# Fitting a nanobody to biotin carboxyl carrier protein

Target, the biotin carboxyl carrier protein subunit of a bacterial acetyl-CoA carboxylase: MGNLVSPLAGNVWKINVSVGDVVEMDDEVIILEALKMETPIYASDAGTVVKIAVKEGESVSEDQVLVVIE

Starting nanobody: QVQLQESGGGLVQPGGSLRLSCAASGLTDNIKLAGWFRQAPGKEREFVAMIRWPDGIADYADSVKGRFTISRDNGKNTVYLQMDSLKPEDTAVYYCAAHRRVSRRYRNPGRYDSWGQGTQVTVSS

Co-folded model of the target and the binder:
Amino acid sequence: MGNLVSPLAGNVWKINVSVGDVVEMDDEVIILEALKMETPIYASDAGTVVKIAVKEGESVSEDQVLVVIE
Amino acid sequence: QVQLQESGGGLVQPGGSLRLSCAASGLTDNIKLAGWFRQAPGKEREFVAMIRWPDGIADYADSVKGRFTISRDNGKNTVYLQMDSLKPEDTAVYYCAAHRRVSRRYRNPGRYDSWGQGTQVTVSS
């Protein structure tokens, strides 16, 4: 439960979930691009995606909320 | 509500080849991960192969690497397992599995939300 945040500055390459999706630990939620490398962001807990706070192509900062999972 | 049906199993001699097919129906647009598992009598269901979207990356159990090839069609309706250089140890019921999300736990059969009924592969003289 809670916010899935970015561990680093980068660009949102791909959003692999939609609002309403049920996710489990280690599901690939978002792929960031940083330093010309793809960085997958995995769910840390099970839950339902209630909000996606970013868009594909958007620049994000470290600790920026990407997805809210409850 | 993805339904999976395997076909292509049978009896084959050691060193022979088989091609398994897994036809998917229902909400197939959501499939992001497909895999093959197998279960011999008295043993646990074990990972054989996986293929993922969007990049088509595949992975294999060490015991089949170099002999088996997983592939998919462009429509995401059918997944194949080409099995070459078959050995008696490959005898098992082979199950197709699918999941609506990429996960790094793809070797765990519990991660997959859809399963086929299985097709028997027997490798014997």

The site spans target strands and loops rich in acidic residues: D21, E24, D26, D27, E28 and E38. It also offers positively charged K14, polar N16 and the hydrophobic surfaces of W13, I31 and Y42. Numbering is sequential along each chain, with no antibody scheme.

All structures and outcomes here are computed, with nothing measured in a lab. Each mutant is compared with the baseline, the best design so far. Substitutions are always in the binder.

## The CDR3 and CDR2 loops

Q: What do S103Y and R105I do together in CDR3?

A: Computed binding goes down. The loop gains a ring and loses a positive charge, but neither design docks reliably, so contacts cannot explain the result.

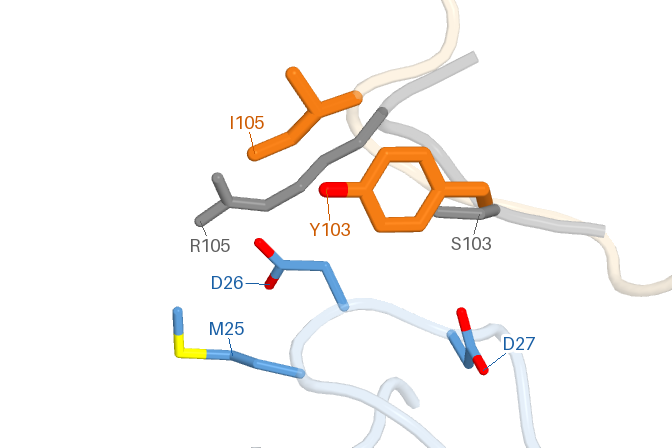
S103Y and R105I near target M25, D26 and D27, with old side chains gray, new ones orange and target residues blue. Each close-up shows one of several predicted models, with close polar atoms joined by dashes; the text counts only contacts that most of the models share.

Q: How does S103H fare alone?

A: It ranks about the same and is not kept. Histidine rests against target D27, without a clear benefit.

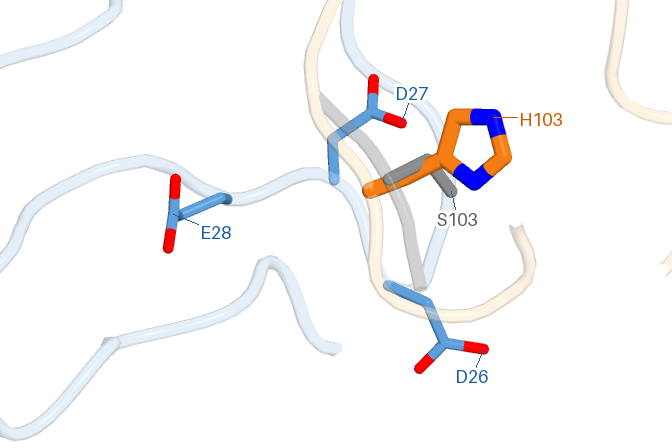
S103H beside target D26, D27 and E28.

Q: What happens with D55V in CDR2?

A: Predicted binding is essentially unchanged, and the baseline stays. Trading an acid for a small hydrophobic group still leaves the binder without a settled position.

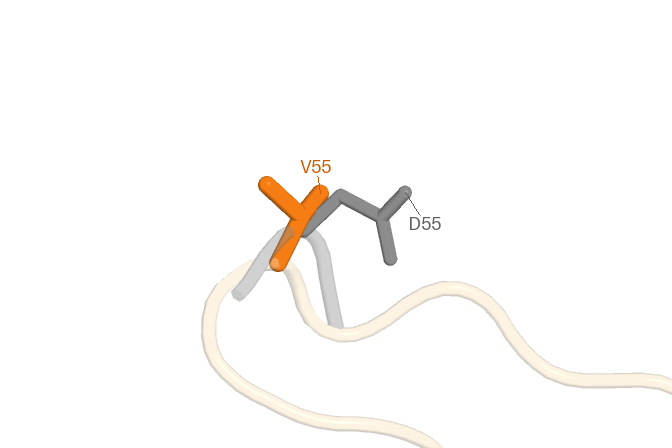
D55V, with no target residue close enough to draw.

Q: What about S103L in CDR3?

A: This mutant ranks lower. Leucine replaces a small hydroxyl side chain with a greasy one, but there is no dependable structure to show why that hurts.

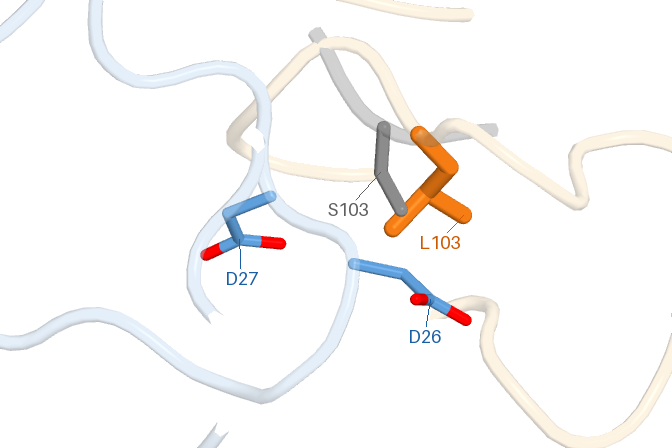
S103L near target D26 and D27.

Q: What follows from R52K and P54D in CDR2?

A: Predicted binding is stronger, and both enter the baseline. The previously unsettled binder now docks, with salt bridges from K52 to target E28 and from D54 to target K14. Complementary charges probably help orient it, though neither substitution can be credited alone.

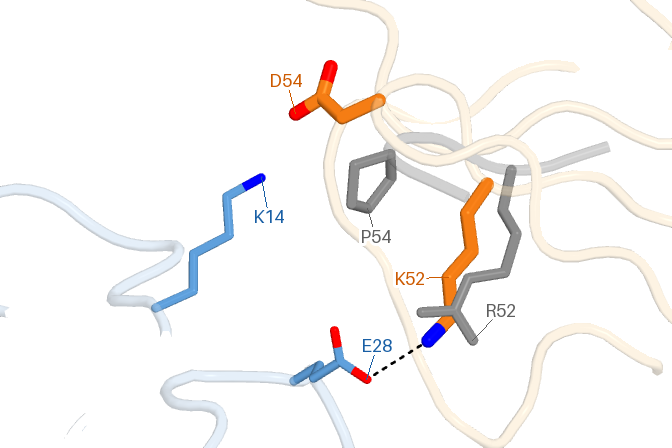
R52K and P54D with target K14 and E28.

## The middle of CDR3

Q: How does R101V affect the design?

A: It is predicted to impair binding. R101 forms salt bridges with target D21 and D27 and a hydrogen bond to the backbone of target V22. Valine cannot make these bonds and may be too small to compensate through packing. The docking becomes uncertain.

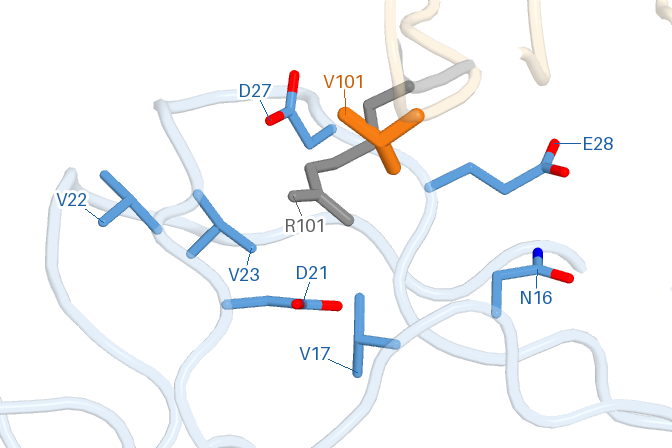
R101V amid target residues including D21, V22 and D27.

Q: What is the effect of S103G with R104Y?

A: Computed binding goes down sharply. In the baseline, both binder residues hydrogen-bond to the backbone of target D26, while R104 also pairs with that residue's charge and lies against target Y42. The mutant has no reliable placement, perhaps reflecting lost charge, glycine's flexibility or both.

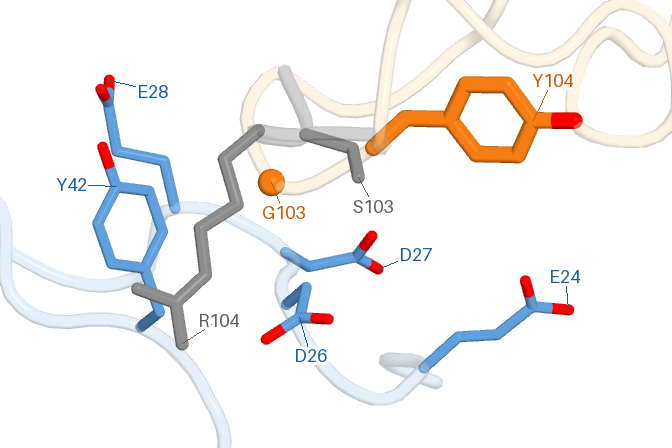
S103G and R104Y laid onto the earlier pose, near target D26, D27 and Y42.

Q: And R104D alone?

A: It ranks far lower, with no trustworthy docking. An acid replaces the salt-bridge partner of target D26, probably turning attraction into repulsion.

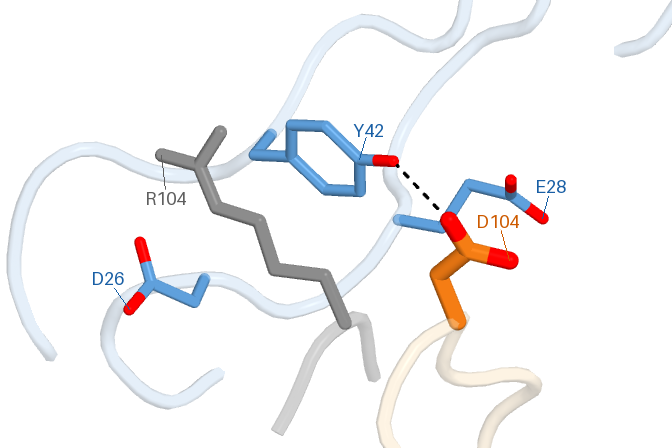
R104D with target D26, E28 and Y42.

## CDR2 and the flank of CDR3

Q: What does D55V do alongside R111K in CDR3?

A: Computed binding goes up, and both are carried forward. D55 has no lasting contact, whereas V55 nestles against target W13, K14 and I31. Binder I57 also gains packing with target W13, and K52 with target E28. K111 keeps arginine's salt bridge to target E24 but loses its bonds to target D27 and M25.

Valine may help now because CDR2 is docked beside a hydrophobic patch, although its share cannot be separated from lysine's.

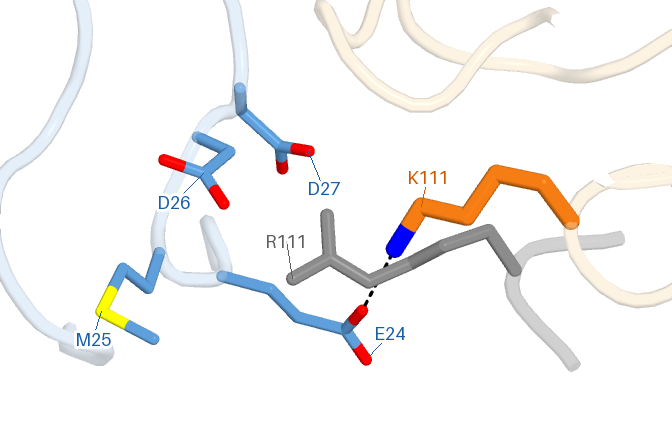
R111K with target E24, M25, D26 and D27.

Q: How do K52L and V55Y fare in CDR2?

A: Predicted binding is weaker. Leucine gives up the salt bridge to target E28, tyrosine only grazes target K14 and I31, and both position 55 and I57 lose target W13. The missing charge or the larger ring could be responsible.

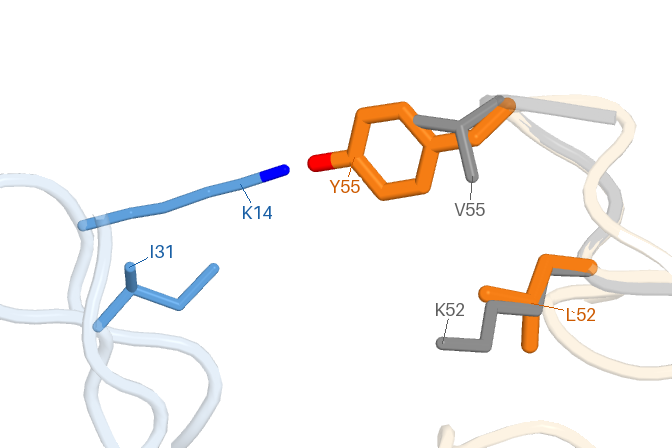
V55Y and K52L near target K14 and I31, with the old binder laid onto the new pose.

## CDR3 positions 101 to 103

Q: What does V102R change?

A: The mutant ranks lower. Arginine retains valine's backbone hydrogen bond and packing with target E28 and adds a salt bridge there. However, K52 loses its packing with that glutamate, and V55 with target K14 and I31. The long side chain may disturb CDR2 more than the new attraction repays.

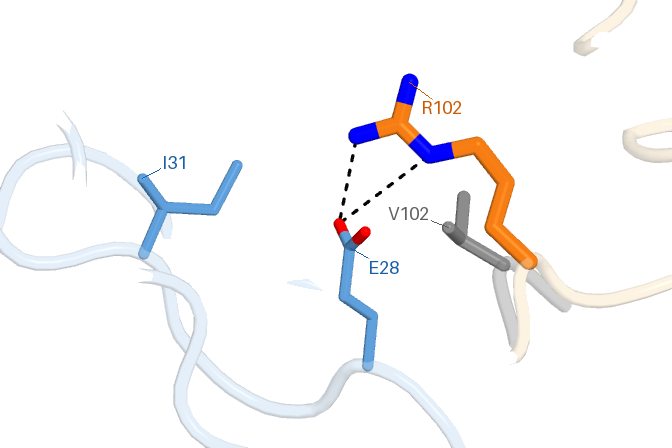
V102R with target E28 and I31.

Q: What does S103H do on this baseline?

A: It is predicted to improve binding and is kept. Serine only brushes target D26, D27 and E28, while histidine presses against D26 and D27 and hydrogen-bonds to the backbone of target M25. Its polar ring seems to outweigh R105 losing its salt bridge to target D26. The earlier neutral result suggests that the benefit depends on the surrounding interface.

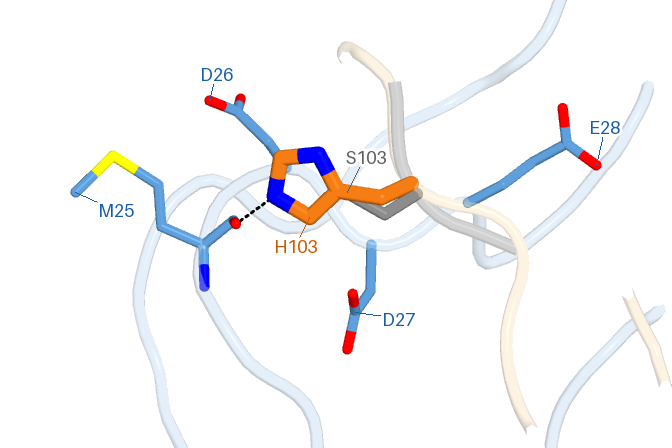
S103H with target M25, D26, D27 and E28.

Q: How about R101I?

A: Predicted binding is stronger, making this the baseline. Arginine's salt bridges to target D21 and D27 give way to packing against target D27 and E28. Binder R100 takes over the hydrogen bond to target V22, while H103 loses contact with target D27. Isoleucine may fill the space better than valine, though the baseline has also changed since R101V.

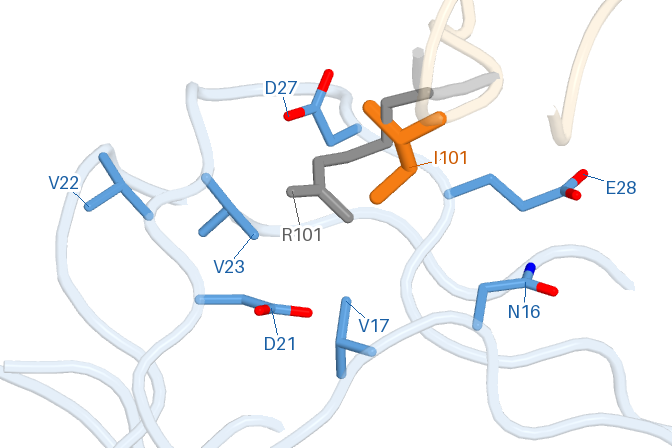
R101I amid target residues including D21, V22, D27 and E28.

## Across CDR2 and CDR3

Q: What if D54P and H103S restore two starting residues?

A: Computed binding goes down steeply. Proline loses the salt bridge to target K14, and neighboring K52 and V55 lose packing. Serine bonds to the backbone of target D26 in place of histidine's broader contact with target E24, M25 and D26. Either reversal could contribute.

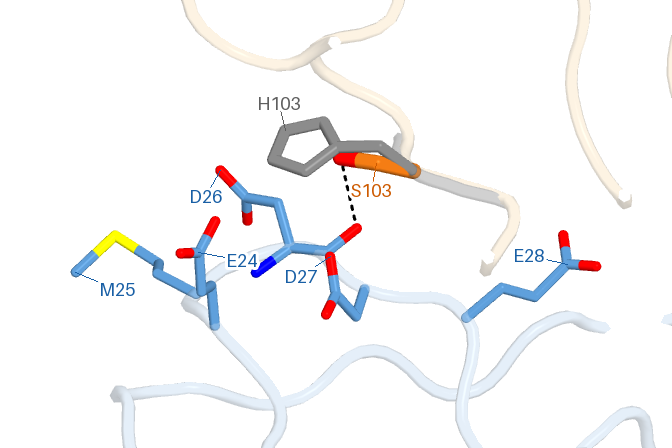
H103S with target residues E24 through E28.

Q: What comes of pairing D54Y with K111S?

A: The pair ranks far lower. Tyrosine still touches target K14 but cannot pair with its charge, and serine loses the salt bridge to target E24. H103 also drops its bond to target M25. A new bridge from K52 to target E38 apparently cannot compensate.

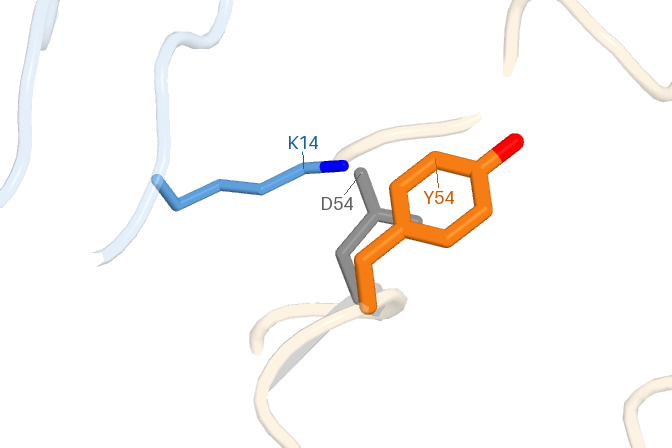
D54Y beside target K14.

Q: How does the binder respond to V102H?

A: Predicted binding is much weaker. Valine sits against target E28 with their backbones hydrogen-bonded, whereas the mutant finds no consistent placement. A ring may be too bulky where the chains run so close.

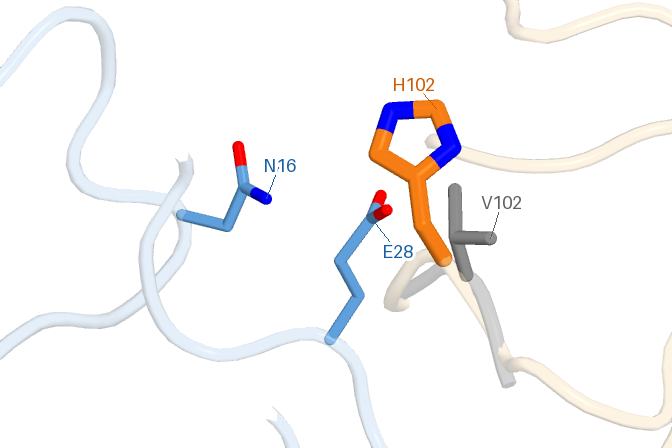
V102H near target N16 and E28.

Q: What is the result of R104Q?

A: It is predicted to impair binding severely. Glutamine preserves the backbone bond to target D26 and contact with target Y42, but loses the salt bridge and packing with D26. Although R105 picks up a bridge to that aspartate, positive charge appears to matter at position 104 itself.

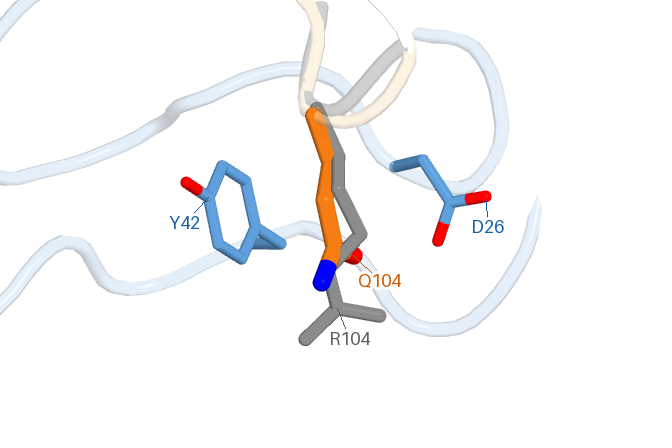
R104Q with target D26 and Y42.

## CDR1 and CDR3

Q: What does K32L do in CDR1?

A: Computed binding goes up, and leucine joins the baseline. Lysine hardly meets target N16, while leucine settles against it. K52 also gains a salt bridge to target E38. A compact, uncharged side chain may fit better beside the neutral asparagine.

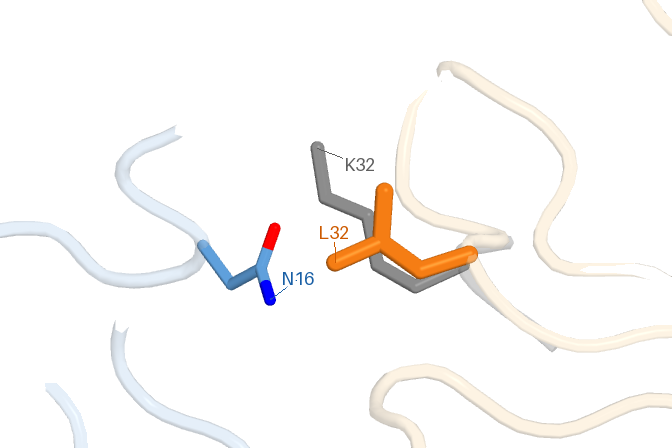
K32L beside target N16.

Q: How does V102R fare in this setting?

A: It ranks far lower. Valine's close pairing with target E28 gives way to uncertain docking, again suggesting little room for a large side chain.

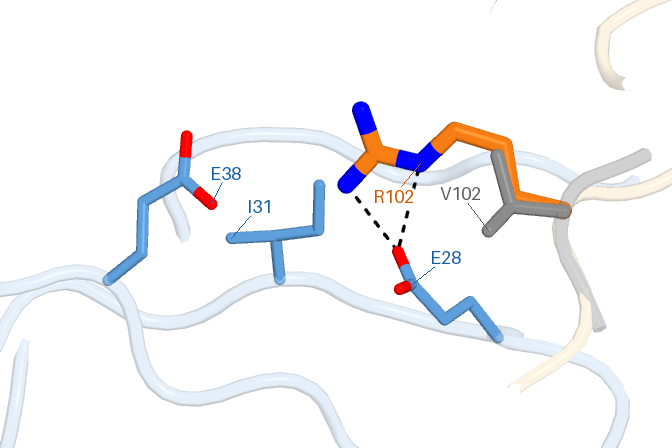
V102R near target E28, I31 and E38.

## The whole interface

The best design carries K32L, R52K, P54D, D55V, R101I, S103H and R111K. It ranks far higher than the start and has a confidently predicted interface.

Final sequence: QVQLQESGGGLVQPGGSLRLSCAASGLTDNILLAGWFRQAPGKEREFVAMIKWDVGIADYADSVKGRFTISRDNGKNTVYLQMDSLKPEDTAVYYCAAHRIVHRRYRNPGKYDSWGQGTQVTVSS

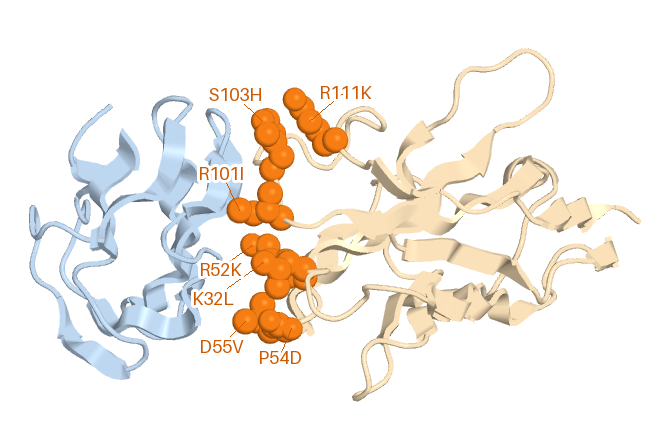
The final complex, with the target pale blue, the binder pale orange and side chains that differ from the start as orange spheres.

The predictions favor a CDR3 whose backbone pairs with target D26 and E28. Along it, they prefer isoleucine at 101 for packing, compact valine at 102, hydrogen-bonding histidine at 103 and arginine at 104 for target D26 and Y42. Binder R100 holds the backbone of target V22.

In CDR2, they favor K52 facing target E28 and E38, D54 facing target K14, and hydrophobic V55 and I57 against target W13. In CDR1, L32 adds packing with target N16.

They disfavor bulk at 102, loss of positive charge at 104 and combinations that remove the charges at 52 or 54. Even on this acidic site, arginine is favored only where it fits: at 101 and 102, branched hydrophobic side chains can rank higher.